The binder covered a patch of acylphosphatase from a Candidatus Woesearchaeota archaeon, made up of a loop with accessible backbone groups and a phenylalanine, the helix that follows it, and nearby isoleucine, asparagine and arginine side chains. All structures and outcomes described here were computed, and none was measured experimentally.

Target sequence: MKCTHLIVSGRVQGVFFRANVRDKALQLRLKGYAKNLESGDVEVVAEGDEKKINELVDFIKKGPGIASVTGVQVKHKEPESFKNFEVRR

Starting 93-residue minibinder: SLEEAAVETLRRLARKAGFSEADVEELIRDFRRMVREGLAARRAGLSVEELFRRLFEGMNRVAAKFEGKAPPKLMDEVLDTMYEELVRIVIEQ

Predicted complex (target, then binder):
Amino acid sequence: MKCTHLIVSGRVQGVFFRANVRDKALQLRLKGYAKNLESGDVEVVAEGDEKKINELVDFIKKGPGIASVTGVQVKHKEPESFKNFEVRR
Amino acid sequence: SLEEAAVETLRRLARKAGFSEADVEELIRDFRRMVREGLAARRAGLSVEELFRRLFEGMNRVAAKFEGKAPPKLMDEVLDTMYEELVRIVIEQ
Repeated sequence: MKCTHLIVSGRVQGVFFRANVRDKALQLRLKGYAKNLESGDVEVVAEGDEKKINELVDFIKKGPGIASVTGVQVKHKEPESFKNFEVRR
Repeated sequence: SLEEAAVETLRRLARKAGFSEADVEELIRDFRRMVREGLAARRAGLSVEELFRRLFEGMNRVAAKFEGKAPPKLMDEVLDTMYEELVRIVIEQ
């Protein structure tokens, strides 16, 4: 089990991005959350299988829906044993 | 009804977000159409998974149509609420 912290930059708020990320994360059986930050970035925490986390990161980098992703900062994070994947406000 | 309560909520949120009255009415027309289409698909026997997929794809089209019509945080509030209400009416009801 791995846990990864992402800061996603670009046109990523106001474009249904967090919902697209959640939908993909659920397909990949990942837990965690996606949250809009005051900076205009989106914070994504994904917990689960490392290969599936990498698939989620690749999906995010492509800019799902109408989102335009210009940067993704990736850090290791200690697992928190999330129970679901949520769009966090 | 659940649909009319959702429409009232969406009008309030869209106006708060700064939608023009024309854009508010178009958002509501899209919402009502998605409710009708979703319920028809459910009556036709489509699986819960297929119903979610159709609602989600419809929401991506709504996000595209109204892109830039509101500040991002308020736009996400409108979009998130619309999706939640569609799921409540089409899937959970």

The binder met the target through helices 3 and 4 and the loop between them. Binder residues F56, M59, L79 and Y83 gathered around target F16, while binder E67, D80 and E84 paired with target R11, R18 and R89, respectively. Every change was made in the binder, on the best design so far.

## Trial 1

M59E replaced a methionine lying against target F16, and D76Y an aspartate hydrogen-bonded to target N36 and the backbone of G14 and V15. The variant was predicted to bind far worse than the starting design. It could not be placed reliably on the target, perhaps because glutamate suited the aromatic ring poorly and tyrosine could not reproduce the aspartate's bonds.

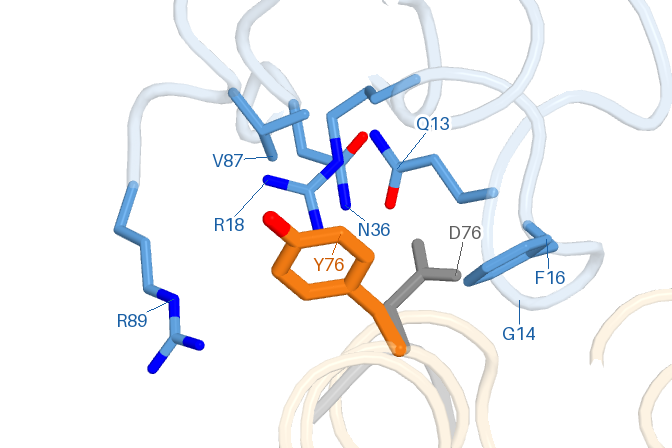
D76Y, with the variant laid onto the earlier pose, showing the old side chain in gray, the new in orange and target residues including G14, F16 and N36 in blue. Dashes in these pictures mark polar contacts in a single prediction; the text follows the consensus of the predictions, so the two can differ.

## Trial 2

A64V enlarged a residue that grazed target I66, and D80N neutralized the partner of target R18. A much weaker binder was expected. V64 rested against target I66, but N80 only brushed target F16, R18 and R89. Since larger residues can be accommodated at position 64, the lost salt bridge was the likelier cause.

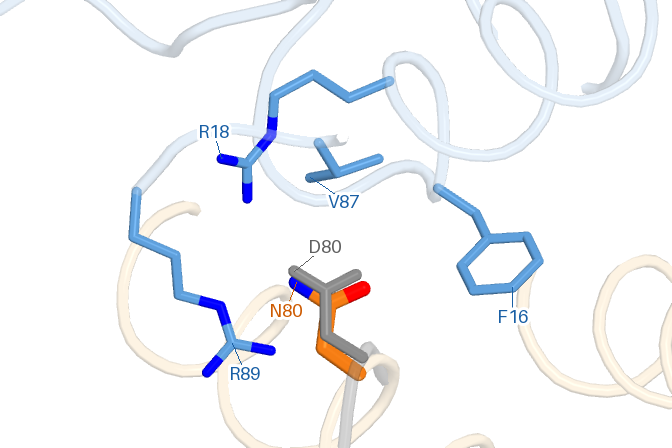
D80N beside target F16, R18 and R89.

## Trial 3

M59R put a charge beside target F16, while E67V removed a glutamate that paired with target R11 and touched I66. This design was predicted to bind far worse. No dependable binding arrangement emerged, possibly because arginine was ill suited to the nonpolar cluster around target F16.

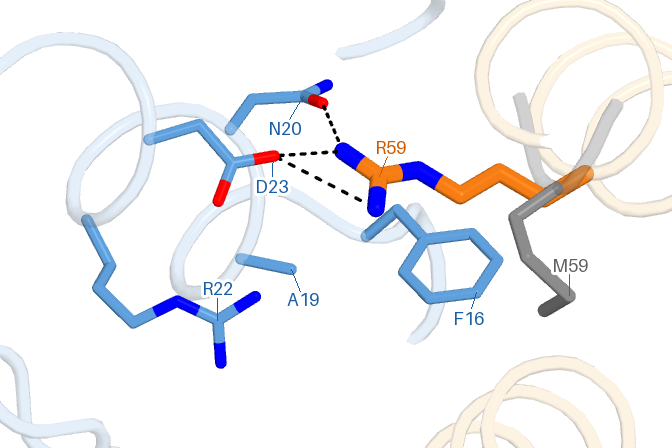
M59R near target F16, A19 and N20.

## Trial 4

N60V removed the amide hydrogen-bonded to target N20, and E67I replaced the glutamate contacting target R11 and I66. The pair was expected to give a weaker binder. V60 scarcely reached target F16 and N20, whereas I67 lay against target R11, V15 and I66. Binder A64 gained contact with target I66, and binder K73 a salt bridge with target E38, but the missing hydrogen bond may have outweighed these gains.

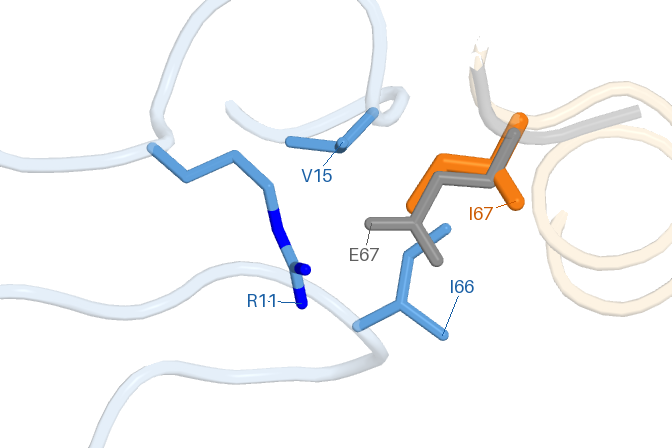
E67I with target R11, V15 and I66.

## Trial 5

F52R altered a position with no persistent target contact, and M75L one that rested on target G14. The variant was predicted to bind better, and both changes were carried forward into the best design so far. R52 still lacked a steady partner, and L75 stayed against target G14. Binder A64 now met target I66, and binder D76 added a hydrogen bond to the backbone of target F16. The binder may have settled more closely, although neither change could be credited alone.

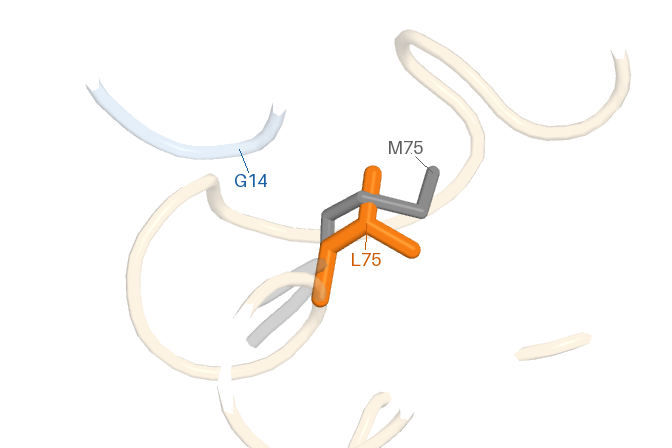
M75L next to target G14.

## Trial 6

M59F changed a neighbor of target F16, and A63K lengthened an alanine that lightly touched target V15, F16 and I66. The result was expected to be a far weaker binder than the trial 5 design. F59 remained against target F16 and K63 hydrogen-bonded to the backbone of target G14, but the binder shifted. Despite new contacts elsewhere, binder F56 lost target A19, N20 and D23. Added bulk at the center of the interface probably forced the move.

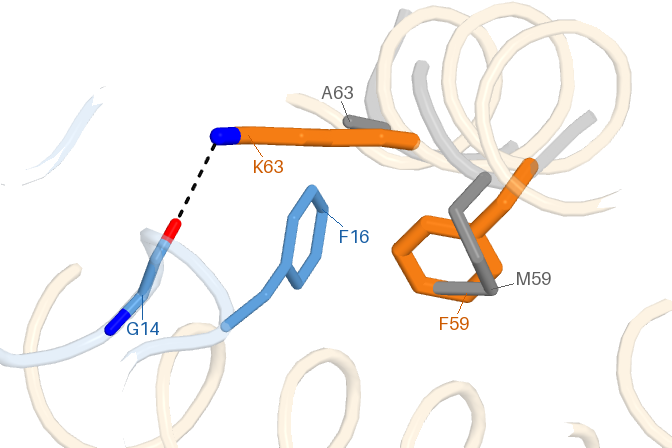
A63K and M59F with target G14 and F16, the old binder laid onto the new pose.

## Trial 7

M59L exchanged the methionine on target F16, and E67Y replaced the glutamate that paired with target R11 and lay against V15 and I66. The design was predicted to bind about equally well and was not retained. L59 kept the contact with target F16, and Y67 covered target R11, V15 and I66. An aliphatic residue apparently sufficed at 59, and the salt bridge at 67 seemed dispensable.

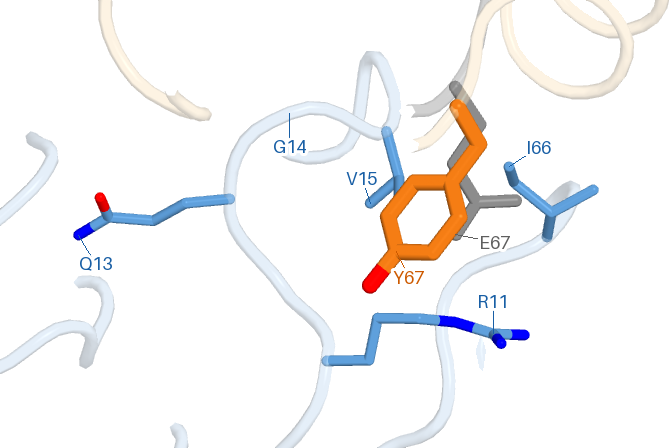
E67Y among target R11, V15 and I66.

## Trial 8

F56Y added a hydroxyl to the ring spanning target F16, A19, N20 and D23, while E67A truncated the residue contacting target R11, V15 and I66. Together they were predicted to make the design bind worse. Y56 lost target N20 but kept its other neighbors, and A67 hardly reached target R11 and I66. The hydroxyl may have fitted awkwardly against the target helix, though its effect was not isolated.

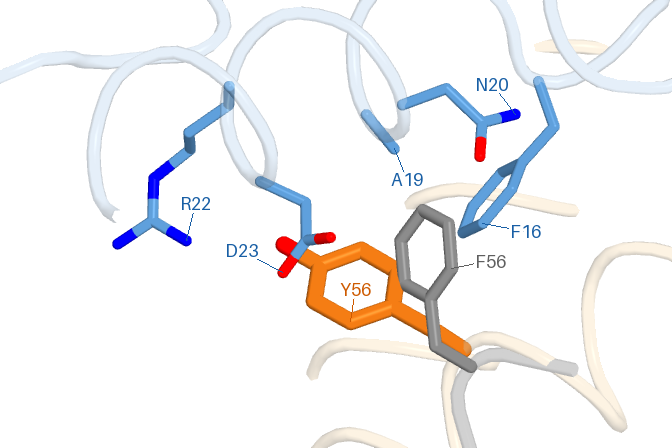
F56Y beside target F16, A19, N20 and D23.

## Trial 9

F56N removed the same ring from target F16 and the adjoining helix, and N60T replaced the hydrogen-bond partner of target N20. This combination was expected to be a much weaker binder. N56 only skimmed target F16, and T60 had no lasting contact. The binder moved, bringing its E77 to target R18 and N36 while giving up contacts with target R11, Q13 and I66. Altering both positions probably left helix 3 poorly anchored.

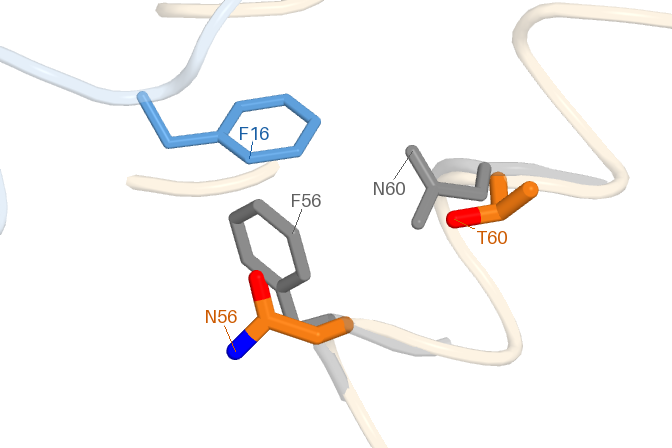
F56N and N60T near target F16, the old binder laid onto the new pose.

## Trial 10

A63L enlarged the alanine grazing target V15, F16 and I66, and E67T shortened the partner of target R11, V15 and I66. The variant was predicted to bind far worse. L63 pressed against target V15 and I66, while T67 just reached target R11. Binder A64 and L75 lost target I66 and G14, respectively, suggesting that the leucine propped the surfaces apart.

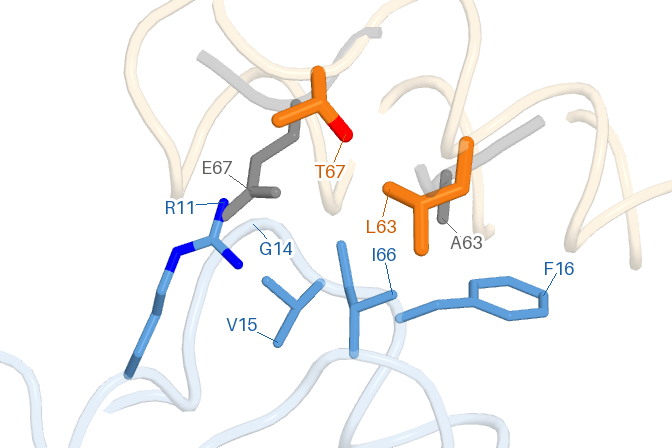
A63L and E67T with target R11, V15, F16 and I66.

## Trial 11

D76W replaced the aspartate bonded to target N36 and the backbone of G14, V15 and F16, and D80Q removed the charge facing target R18. A far weaker binder was expected. No trustworthy placement was found. A small carboxylate is well suited to accepting hydrogen bonds from a loop's backbone, and losing it along with the salt bridge plausibly unmoored helix 4.

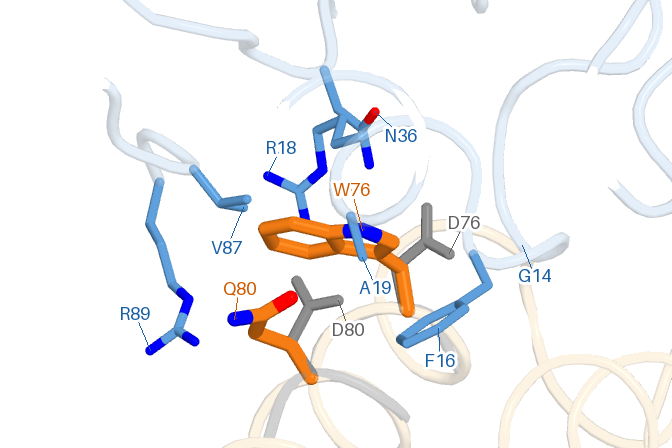
D76W and D80Q near target G14, R18 and N36, the variant laid onto the earlier pose.

## Trial 12

F56T shrank the residue covering target F16, A19, N20 and D23, and A64F enlarged the one touching target I66. The variant was expected to be a comparable binder, so neither change was kept. T56 contacted only target D23, and F64 lay on target I66. Either the ring at 56 contributed less than its broad contact implied, or the new ring compensated.

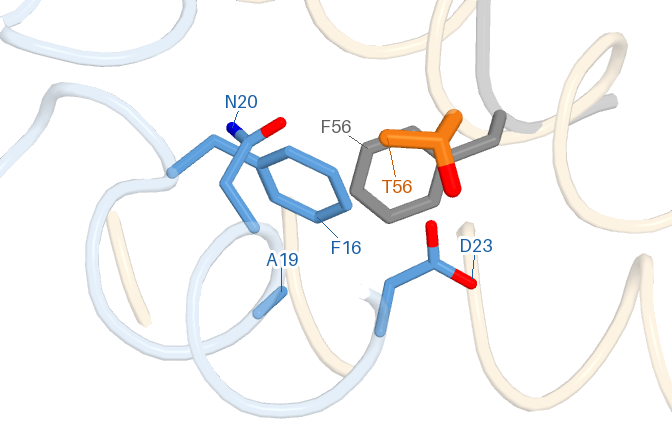
F56T with target F16, A19, N20 and D23.

## Trial 13

A63V added branching where alanine lightly met target V15, F16 and I66, and E84L removed a salt bridge to target R89. This design was predicted to bind much worse. V63 made fuller contact with the same neighbors, but binder A64 lost target I66, and L84 found no stable partner. Crowding at 63, the lost charge at 84, or both could have been responsible.

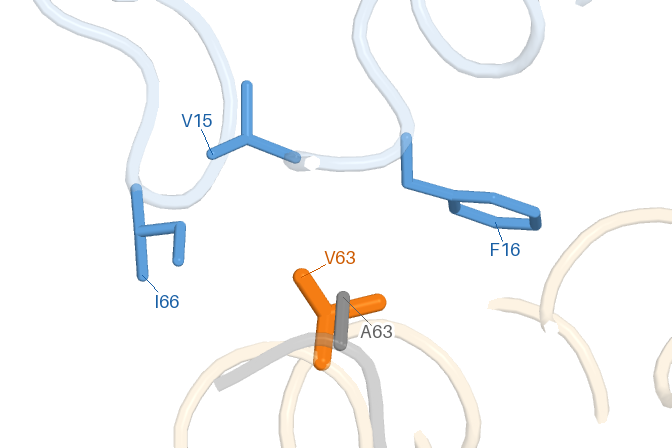
A63V facing target V15, F16 and I66.

## Trial 14

L55I changed a residue without regular target contact, and F56K replaced the ring over target F16, A19, N20 and D23. Predicted binding was essentially unchanged, and the trial 5 design remained the best design so far. I55 made no steady contact, and K56 touched only target D23. The ring again appeared unnecessary, and a positive side chain was a reasonable neighbor for the aspartate.

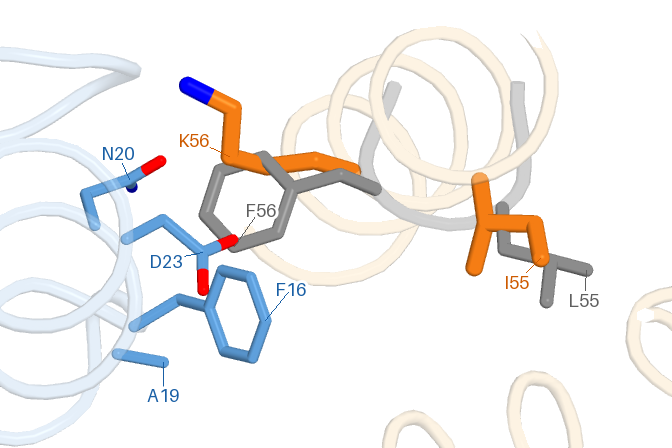
F56K and L55I near target F16, N20 and D23.

## Trial 15

N60L replaced the asparagine bonded to target N20. P72S replaced a proline that lay against target Q13 and shared a backbone hydrogen bond with target G14. The pair was expected to yield a far weaker binder. L60 merely brushed target F16 and N20, while S72 touched target Q13 and bonded to its backbone instead of that of G14. Losing the amide at 60 was a plausible cause, as was loosening the start of helix 4.

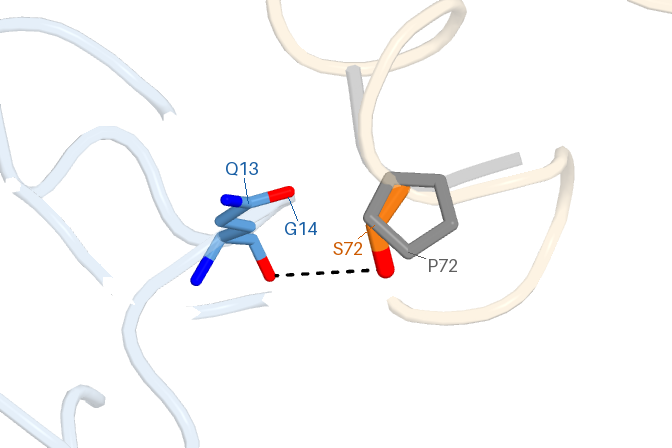
P72S beside target Q13 and G14.

## Trial 16

F56D put an acid in place of the ring contacting target F16, A19, N20 and D23, and L79M exchanged a leucine resting on target F16. The variant was predicted to bind far worse. D56 sat close to the likewise negative target D23, and M79 retained only slight contact with target F16. Charge repulsion and poorer coverage of the target's ring may both have contributed.

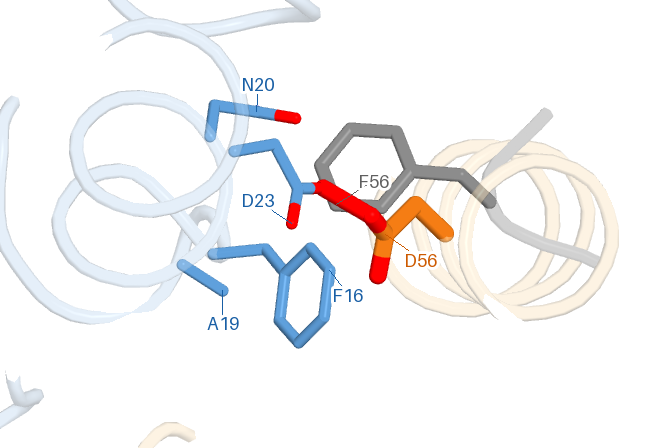
F56D with target F16, N20 and D23.

## Trial 17

F56V placed a small hydrophobic residue where the ring had met target F16, A19, N20 and D23, and R88K altered a position lacking persistent target contact. This design was expected to be a stronger binder and became the best design so far, with both changes kept. V56 touched only target D23, K88 had no steady partner, and binder R52 came near the similarly charged target R22. These contacts did not explain the improvement.

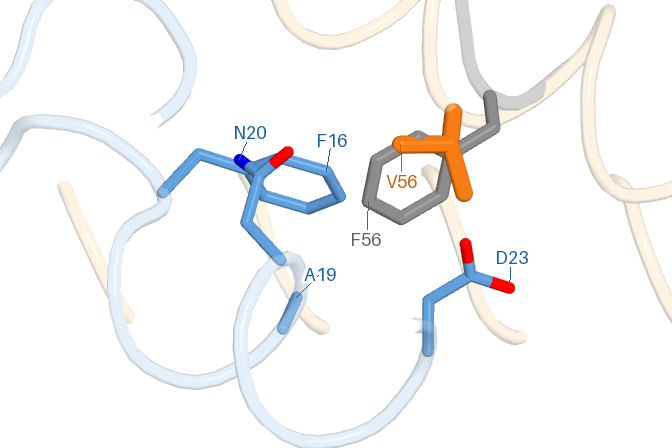
F56V beside target F16, A19, N20 and D23.

## Trial 18

A64L enlarged the alanine on target I66, and L79R introduced a charge where leucine lay against target F16. Relative to the trial 17 design, the variant was predicted to bind far worse. Both residues kept those neighbors, and R79 also bonded to the backbone of target G14. However, binder A63 lost target V15, binder L75 lost target G14, and binder D76 lost its bond to the target F16 backbone. The long, charged arginine probably disturbed the fit around this loop.

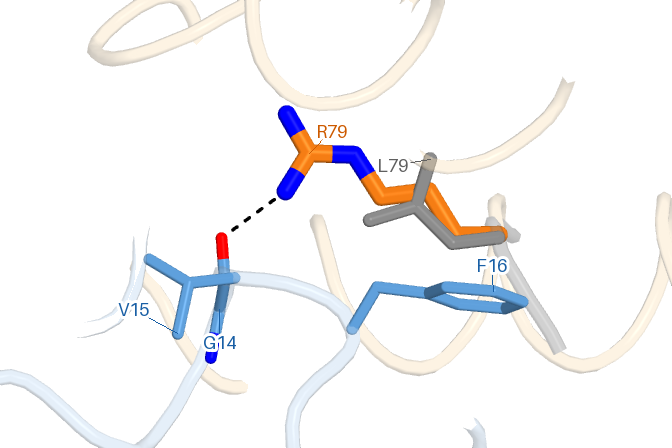
L79R with target G14, V15 and F16.

## Trial 19

L2E changed a helix 1 residue with no regular target contact, and E67A removed the glutamate that paired with target R11 and touched I66. The design was predicted to bind about as well and was not adopted. E2 stayed out of contact, A67 only grazed target R11 and I66, and binder A63 lost target I66. The salt bridge thus seemed to matter little, which pointed to F56Y as the liability in trial 8, although the parent designs differed.

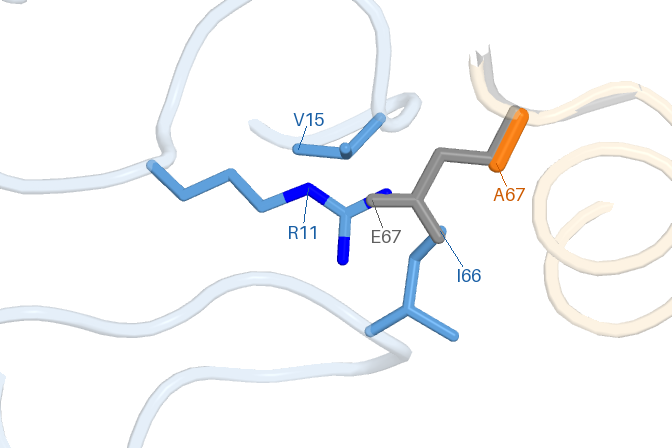
E67A near target R11, V15 and I66.

## The final design and the target's preferences

The best design overall came from trial 17 and carried F52R, F56V, M75L and R88K. It was predicted to bind far better than the starting design, with a confidently modelled interface.

Final sequence: SLEEAAVETLRRLARKAGFSEADVEELIRDFRRMVREGLAARRAGLSVEELRRRLVEGMNRVAAKFEGKAPPKLLDEVLDTMYEELVKIVIEQ

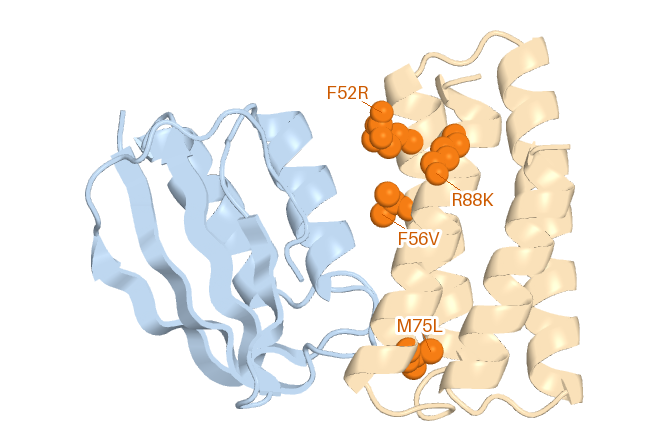
The final complex, with the target in pale blue, the binder in pale orange and side chains that differ from the start as orange spheres.

The predictions favored a nonpolar cluster around target F16, flanked by short polar side chains. Because changes came in pairs, the role of each position remained an inference. Binder M59, L79 and Y83 formed the cluster, with methionine or leucine acceptable at 59 and leucine preferred at 79, while Y83 was never varied. The favored polar residues were aspartate at 76 for the backbone of target G14, V15 and F16 and for N36, aspartate at 80 for target R18, and asparagine at 60 for target N20. A close fit went with alanine at 63, proline at 72 and leucine at 75. Glutamate at 84 may also have helped, although its salt bridge was not among the final contacts.

Binder positions 56, 64 and 67 were more permissive. Valine, threonine and lysine were all accommodated at 56, as were phenylalanine at 64 and tyrosine or alanine at 67. The predictions disfavored designs with a charge at 59 or 79, added bulk at 63, an acid facing target D23, or replacements for binder N60, D76 and D80, even where new contacts formed elsewhere.